The target is a translation elongation factor EFG/EF2 domain-containing protein from Actinomycetes.

Target sequence: MAAHRRLPVPVPGVRARVTLNIGGCGPYAHIVADFEPPGPGGGVLELISIVPKRRLPKAMLPALREGLLEGLGGVSAAVLVTDGSFDEVSSWDLGYRMAGREAGRAALIGAGLLPPEEAGTLRWTTWPGQPRPKRRPRPYG

Starting antibody Fv, numbered sequentially along each chain: VH: QVQLQESGPGLVKPSQTLSLTCSFSGFDLDIALMSVGWIRQPSGKGLEWLAHIRYDDKKDYNPSLKSRLTISKDTSKNQVSLKITSVTAADTAVYFCARARRFSFILDSWGQGTLVTVSS VL: DIQMTQSTSSLSASVGDRVTITCRASQSIEGELNWYQQKPGKAVKLLIYWASFLQSGVPSRFSGSGSGTDYTLTISSLQQEDFATYFCQQAFTLPITFGQGTKLEIK

The predicted pose of the binder on its target:
Amino acid sequence: MAAHRRLPVPVPGVRARVTLNIGGCGPYAHIVADFEPPGPGGGVLELISIVPKRRLPKAMLPALREGLLEGLGGVSAAVLVTDGSFDEVSSWDLGYRMAGREAGRAALIGAGLLPPEEAGTLRWTTWPGQPRPKRRPRPYG
Amino acid sequence: QVQLQESGPGLVKPSQTLSLTCSFSGFDLDIALMSVGWIRQPSGKGLEWLAHIRYDDKKDYNPSLKSRLTISKDTSKNQVSLKITSVTAADTAVYFCARARRFSFILDSWGQGTLVTVSS
Amino acid sequence: DIQMTQSTSSLSASVGDRVTITCRASQSIEGELNWYQQKPGKAVKLLIYWASFLQSGVPSRFSGSGSGTDYTLTISSLQQEDFATYFCQQAFTLPITFGQGTKLEIK
Repeated sequence: MAAHRRLPVPVPGVRARVTLNIGGCGPYAHIVADFEPPGPGGGVLELISIVPKRRLPKAMLPALREGLLEGLGGVSAAVLVTDGSFDEVSSWDLGYRMAGREAGRAALIGAGLLPPEEAGTLRWTTWPGQPRPKRRPRPYG
Repeated sequence: QVQLQESGPGLVKPSQTLSLTCSFSGFDLDIALMSVGWIRQPSGKGLEWLAHIRYDDKKDYNPSLKSRLTISKDTSKNQVSLKITSVTAADTAVYFCARARRFSFILDSWGQGTLVTVSS
Repeated sequence: DIQMTQSTSSLSASVGDRVTITCRASQSIEGELNWYQQKPGKAVKLLIYWASFLQSGVPSRFSGSGSGTDYTLTISSLQQEDFATYFCQQAFTLPITFGQGTKLEIK
């Protein structure tokens, strides 16, 4: 039975811009990524960046990959990172892991593997085709 | 505009090595982060995938032919080459090269093909 | 290996006809199915990728559909330049494999 799933359609232009301030130390991380169905031989996640190293250092890619795996929740995909921002003071691996987690979850929503209302759970992430959710009822009002 | 062109010997004798070159323009393999592969078609028959090579030198071969195939690239010349050893009449075909997208085997640009005949 | 079968090897039609070409995979390929057009002496042309996505520059009269093992290519109003051979190809697993082709001929 299909216990393992693949991203069924592309979700381009996913922007995750983590801006968090825990004790004045960030993290800050910003990426833009295109998600695609996986290709043969690509494994669970194939990740490529075309962002210049000063805007997304190679050292941050392992953390970004880890976050993407978490956000995709076992769904396989191929990911091209097309843009990003890096701040030497506030950008570090936690920020990119958080960005990856949100971006991966956004891809699941955009590909129809999660309900459209889950878009409201994302703090830092948008994409061009994201659903226009109906206004949510207040929980206690 | 993306263009690919195959070149080959036209005629090869049985037991010899067939060498093919794909020259391409309109993209650089290592900048586009794509792959180039080889597909052949015997006269009046279907298409058979042979091999492809990625920008990062990852190579994949059709298992039915793997022992006879060698694919290589020269990124400075925008060329991909294929060698097929120990050819027989069964290797007579039109040989195409094609570009595959970076993550998938979607062949979005093809050459016109070059006929190779194996005959004594 | 995944076998791709196009049950019809030759199909006759007239300009203006709606034409459907079918392709079956020996196992589920989860929409990783591409369609190509081949004319003698010319480069093969990609038409449809991921079962239903139209390649840039391909006329909108071409469309693709299907899932699992069964896929179709549809030409909504056949034009003179559409007489050619059409191949499906799976990109789900290596080795990638093609259908044997469907030749579309003038009736």

All structures and outcomes here are predictions from modeled target–binder complexes, not measurements.

Round 1 makes heavy-chain R54Y/F103I, which is far inferior by the score to the starting design, the initial reference. In the reference, R54 in CDR-H2 forms a salt bridge with target E46. F103 in CDR-H3 lies against target strand residues E36, E46, I48, A78, V79 and L80, and shares a backbone hydrogen bond with target G39. The variant has no reliable pose. Losing either the charge or the broad ring at 103 could be responsible.

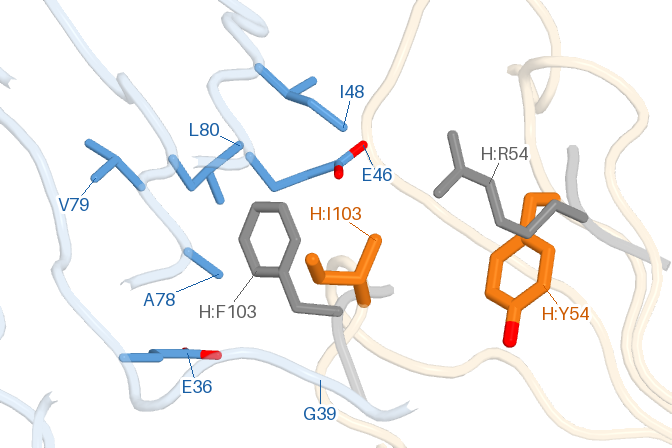
Heavy-chain R54Y/F103I, old side chains in gray and new in orange, with target residues including E36, E46, I48 and L80 in blue. These views use one predicted model apiece and draw its polar contacts as dashes; some don't hold up in repeat predictions, and the text doesn't count them.

Round 2, light-chain F53R, is expected to hurt badly. F53 in CDR-L2 rests on target P10, and the arginine variant cannot be placed with confidence. Aromatic rings stack well on proline, so a flexible, charged side chain is probably a poor substitute.

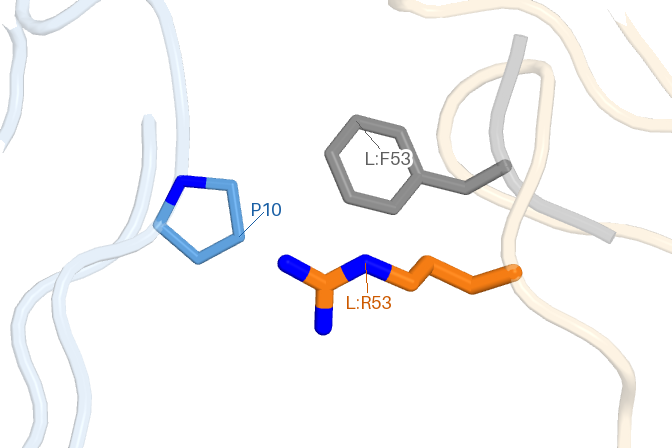
Light-chain F53R beside target P10.

In round 3, light-chain F92Y/L94I scores as inferior to the reference. Both CDR-L3 positions keep their partners, target R6 for 92 and target P40 for 94. The contacts do not explain the drop, and the added hydroxyl cannot be judged apart from the altered branching.

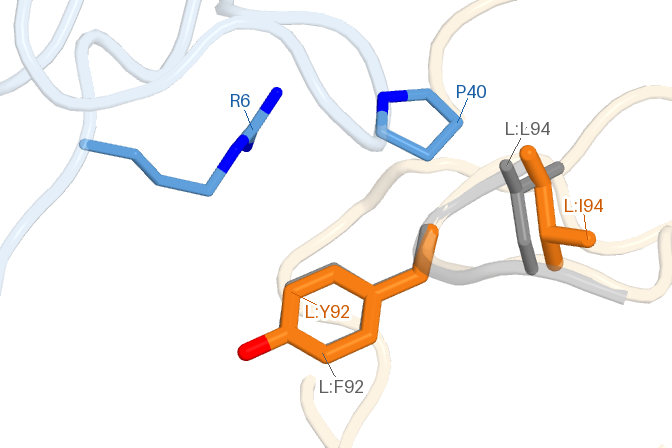
Light-chain F92Y/L94I with target R6 and P40.

Heavy-chain R54W/Y55F, in round 4, comes out far inferior. In the reference, these CDR-H2 neighbors pair with target E46 and lean on target I48, respectively. The variant yields no dependable complex. Tryptophan cannot supply the salt bridge, which seems a larger loss than the tyrosine hydroxyl, though neither substitution is isolated.

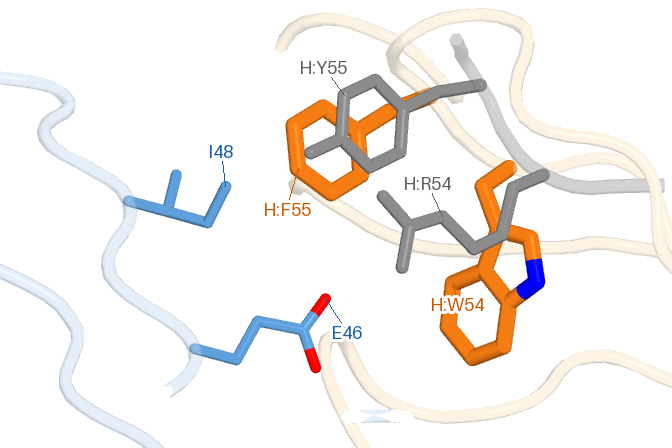
Heavy-chain R54W/Y55F with target E46 and I48.

Round 5 tries heavy-chain F103R, and it is expected to hurt greatly. The phenylalanine's seat on the target strands gives way to an uncertain pose. Target E36 and E46 might seem to invite arginine, but I48, A78, V79 and L80 are nonpolar and probably suit a hydrophobic ring better.

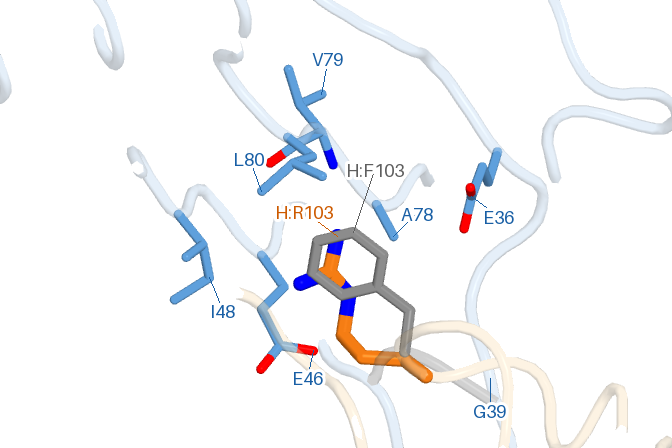
Heavy-chain F103R with target E36, E46, I48 and A78 to L80.

With heavy-chain F103W, round 6 is inferior by the score. Tryptophan covers the same strand residues and adds a hydrogen bond to target E36, which also gains salt bridges from heavy-chain R101 and R102. However, the backbone bond to target G39 goes, heavy-chain Y55 leaves target I48, and R102 leaves target L80. The larger ring may displace neighboring packing at a cost the new polar contacts do not repay.

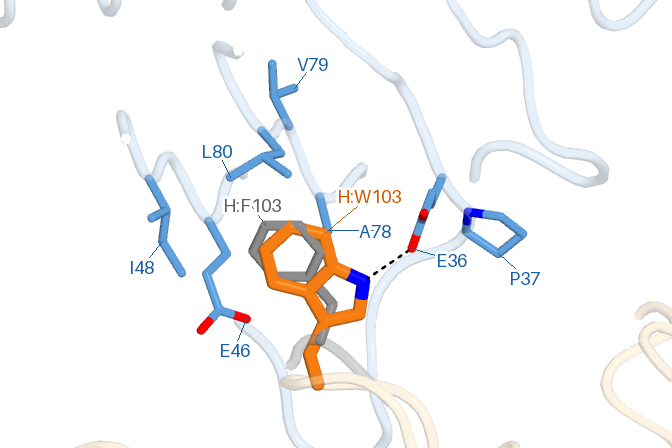
Heavy-chain F103W with target E36, P37, E46, I48 and A78 to L80.

Round 7 combines heavy-chain F103M/light-chain T93F and scores far below the reference. Methionine replaces the ring on the target strands with a flexible chain, while phenylalanine adds bulk in CDR-L3 where T93 only grazes target P40. No trustworthy pose emerges, and either substitution could be the cause.

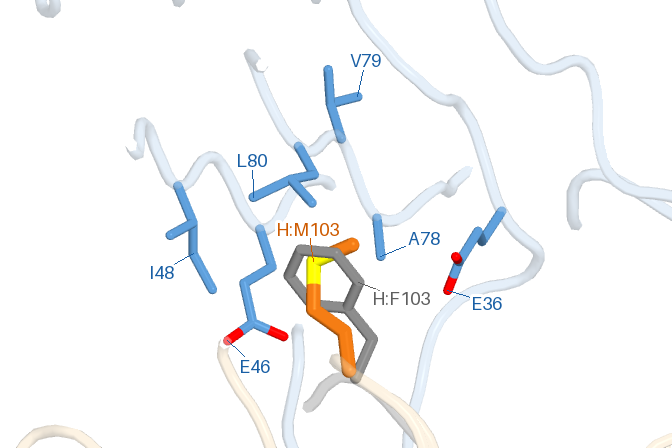
Heavy-chain F103M with target E36, E46, I48 and A78 to L80.

Light-chain A91E, the substitution in round 8, is expected to hurt severely. A91 in CDR-L3 just brushes target P40, and the glutamate variant has no convincing placement. A long, charged side chain may be hard to accommodate in these surroundings.

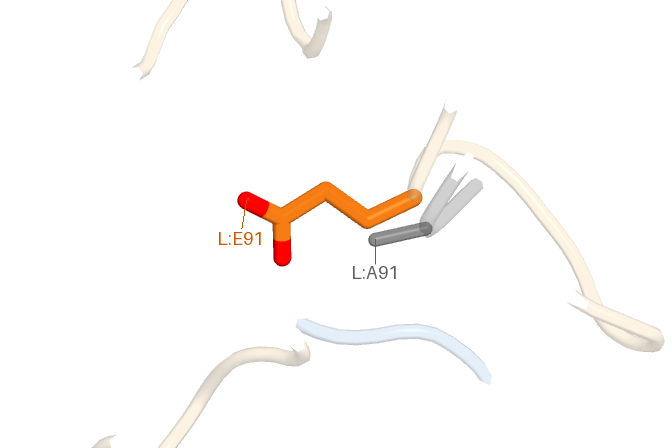
Light-chain A91E, with no target residue near enough to draw.

Light-chain L94W, in round 9, is expected to help. Leucine already touches target P40, but tryptophan keeps that contact and also hydrogen-bonds to the proline's backbone. Light-chain I96 joins the packing on P40, while heavy-chain Y55 loses target I48. The indole probably suits this loop because it offers both a flat face and an NH donor. This variant becomes the reference.

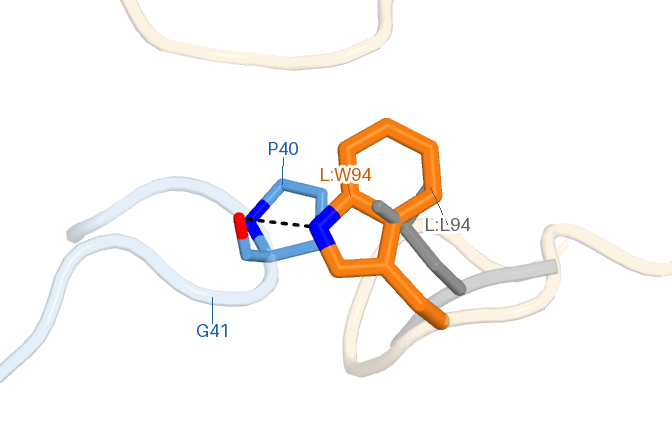
Light-chain L94W with target P40 and G41.

Round 10 makes light-chain I96F, far inferior by the score to the new reference. I96 in CDR-L3 sits against target P40, whereas phenylalanine leaves the complex uncertain. The space beside the proline may be too tight for a rigid ring at this position.

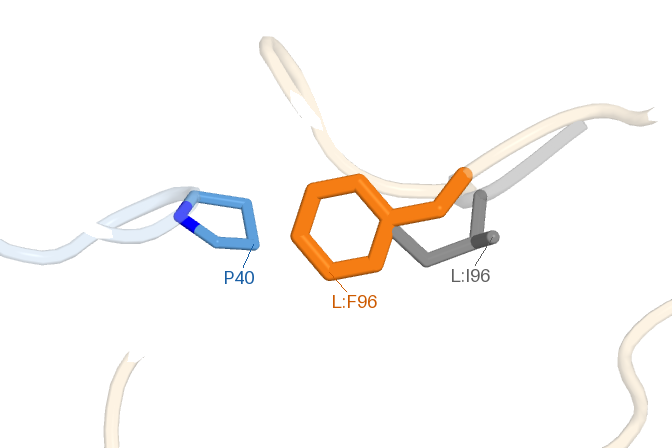
Light-chain I96F laid onto the earlier design's pose, with target P40.

In round 11, heavy-chain K58R/light-chain E32A is superior by the score. Heavy-chain position 58, in CDR-H2, makes no lasting target contact as either lysine or arginine. Light-chain E32, in CDR-L1, gives up a salt bridge with target R6, which alanine scarcely reaches. The contacts do not account for the gain, and neither substitution can be credited alone. Both carry forward into the reference.

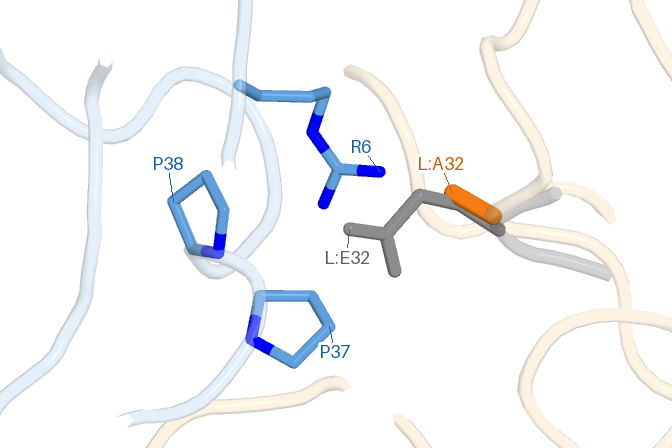
Light-chain E32A with target R6, P37 and P38.

Round 12 pairs heavy-chain F103L/light-chain I96E, a combination expected to hurt heavily. Leucine offers the target strands less surface than phenylalanine, and glutamate puts a charge where isoleucine meets target P40. Either could disrupt nonpolar packing, but there is no reliable pose to inspect.

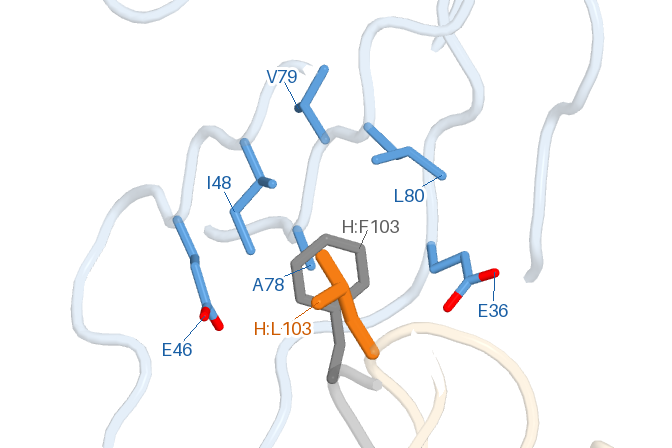
Heavy-chain F103L with target E36, E46, I48 and A78 to L80.

For round 13, light-chain W50R ranks as far inferior. The CDR-L2 tryptophan spans target P10, E36 and P37. Arginine still reaches both prolines but loses E36, forming no salt bridge despite the opposite charges. This proline-lined surface seems to prefer a broad aromatic face.

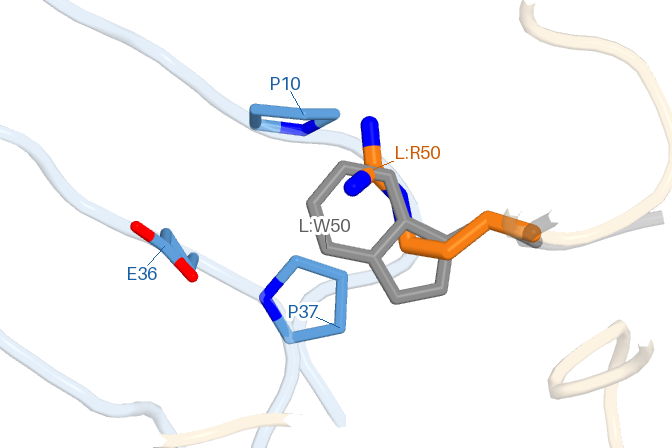
Light-chain W50R with target P10, E36 and P37.

Round 14 introduces light-chain A91D, which ranks as superior. Where alanine only skims target G39 and P40, aspartate settles against P40, and light-chain E30 gains a hydrogen bond to the backbone of target R6. Aspartate may fit where the longer glutamate of round 8 does not. The reference has also changed since then, including the removal of the acidic light-chain E32, so length may not be the whole explanation. A91D is kept.

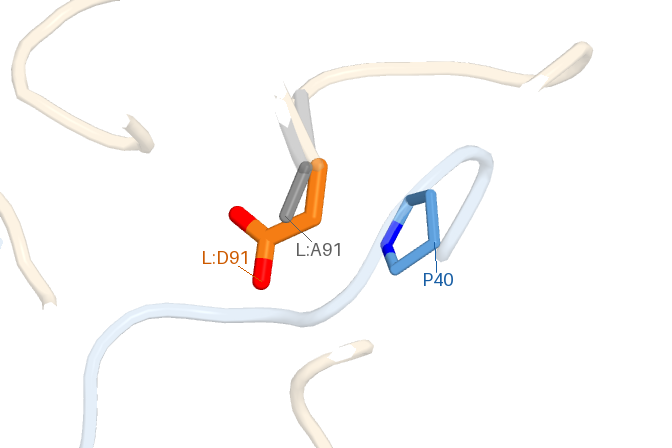
Light-chain A91D beside target P40.

Light-chain E30D, in round 15, is expected to make little difference. Either acid at this CDR-L1 position lies against target R6, hydrogen-bonds to its backbone, and bonds to it again through the binder's own backbone. The site appears to tolerate both lengths, and the reference keeps E30.

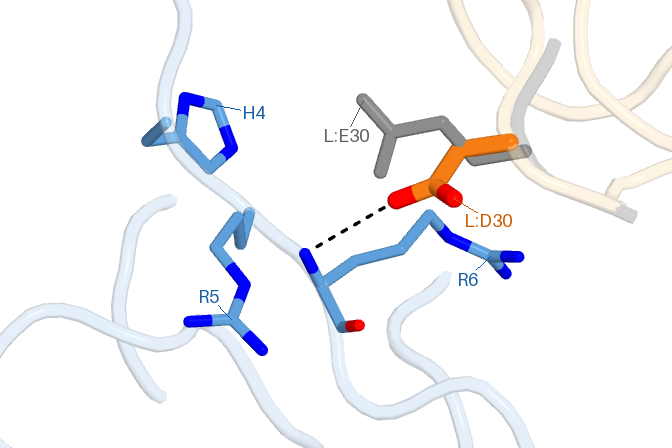
Light-chain E30D with target H4, R5 and R6.

Round 16 tests light-chain E30R, which is expected to hurt. Arginine stays in contact with target R6, but the hydrogen bonds disappear. Its side chain cannot accept a hydrogen bond as glutamate and aspartate can, and its positive charge is probably unwelcome near target R5 and R6.

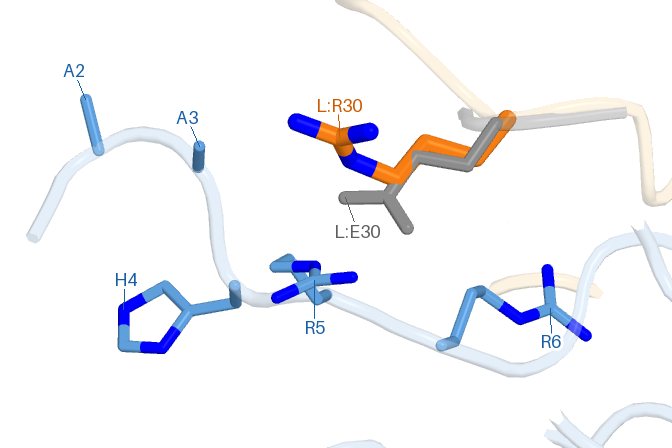
Light-chain E30R with target residues A2 to R6.

In round 17, light-chain A32E/F92Y is far inferior by the score. Glutamate restores the salt bridge with target R6, and tyrosine touches R6 as phenylalanine does, but light-chain E30 loses its hydrogen bonds to that residue. E32 may compete with E30 for the arginine, which would agree with round 11. F92Y also appears in the inferior pair of round 3, however, so the blame cannot be assigned.

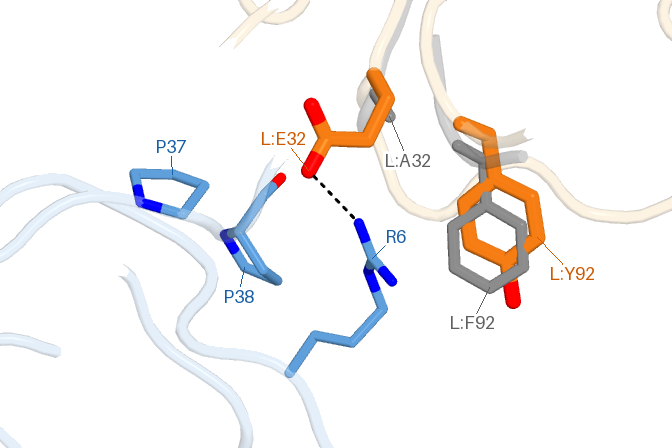
Light-chain A32E/F92Y with target R6, P37 and P38.

The best design overall is the reference from round 14, carrying heavy-chain K58R and light-chain E32A/A91D/L94W. It is far superior to the start by the score, and its interface is predicted with confidence.

Final sequences: VH: QVQLQESGPGLVKPSQTLSLTCSFSGFDLDIALMSVGWIRQPSGKGLEWLAHIRYDDRKDYNPSLKSRLTISKDTSKNQVSLKITSVTAADTAVYFCARARRFSFILDSWGQGTLVTVSS VL: DIQMTQSTSSLSASVGDRVTITCRASQSIEGALNWYQQKPGKAVKLLIYWASFLQSGVPSRFSGSGSGTDYTLTISSLQQEDFATYFCQQDFTWPITFGQGTKLEIK

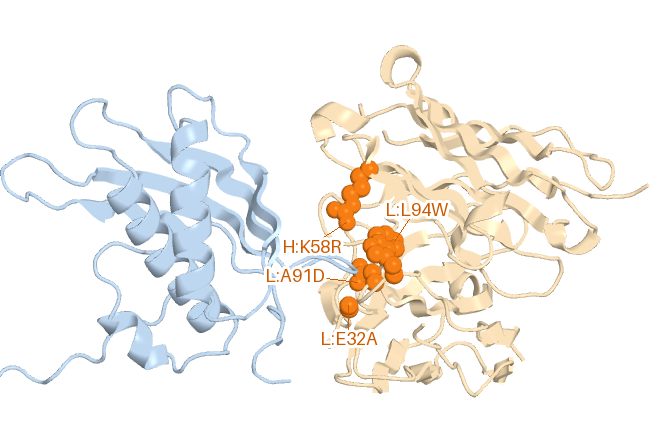
The whole final complex, with the target in pale blue, the binder in pale orange and the side chains that differ from the start as orange spheres.

On the target's strands, the predictions favor phenylalanine at heavy-chain 103, covering E36, E46, I48 and A78 to L80. Tryptophan is inferior there and arginine far inferior, while isoleucine, leucine and methionine fare very poorly, though only tested in pairs. Heavy-chain R102 adds packing on target I48 and L80. Heavy-chain R54 supplies a positive partner for target E46, and both pairs that replace it with an aromatic residue score far lower.

Around the target's prolines, the predictions favor rings and closely sized neighbors. Light-chain W50 and F53 provide aromatic faces for target P10, with W50 also reaching P37. Target P40 is best served by tryptophan at light-chain 94, aspartate at 91 and isoleucine at 96, alongside heavy-chain F105. At target R6, the favored arrangement is an acid of either length at light-chain 30, with F92 and A32, although the evidence for those two comes only from paired substitutions.

The predictions argue against arginine in place of the interface aromatics or light-chain E30, against phenylalanine at light-chain 96 and, in the setting tested, against glutamate at light-chain 91. They also disfavor gaining a salt bridge at the expense of existing packing or hydrogen bonds.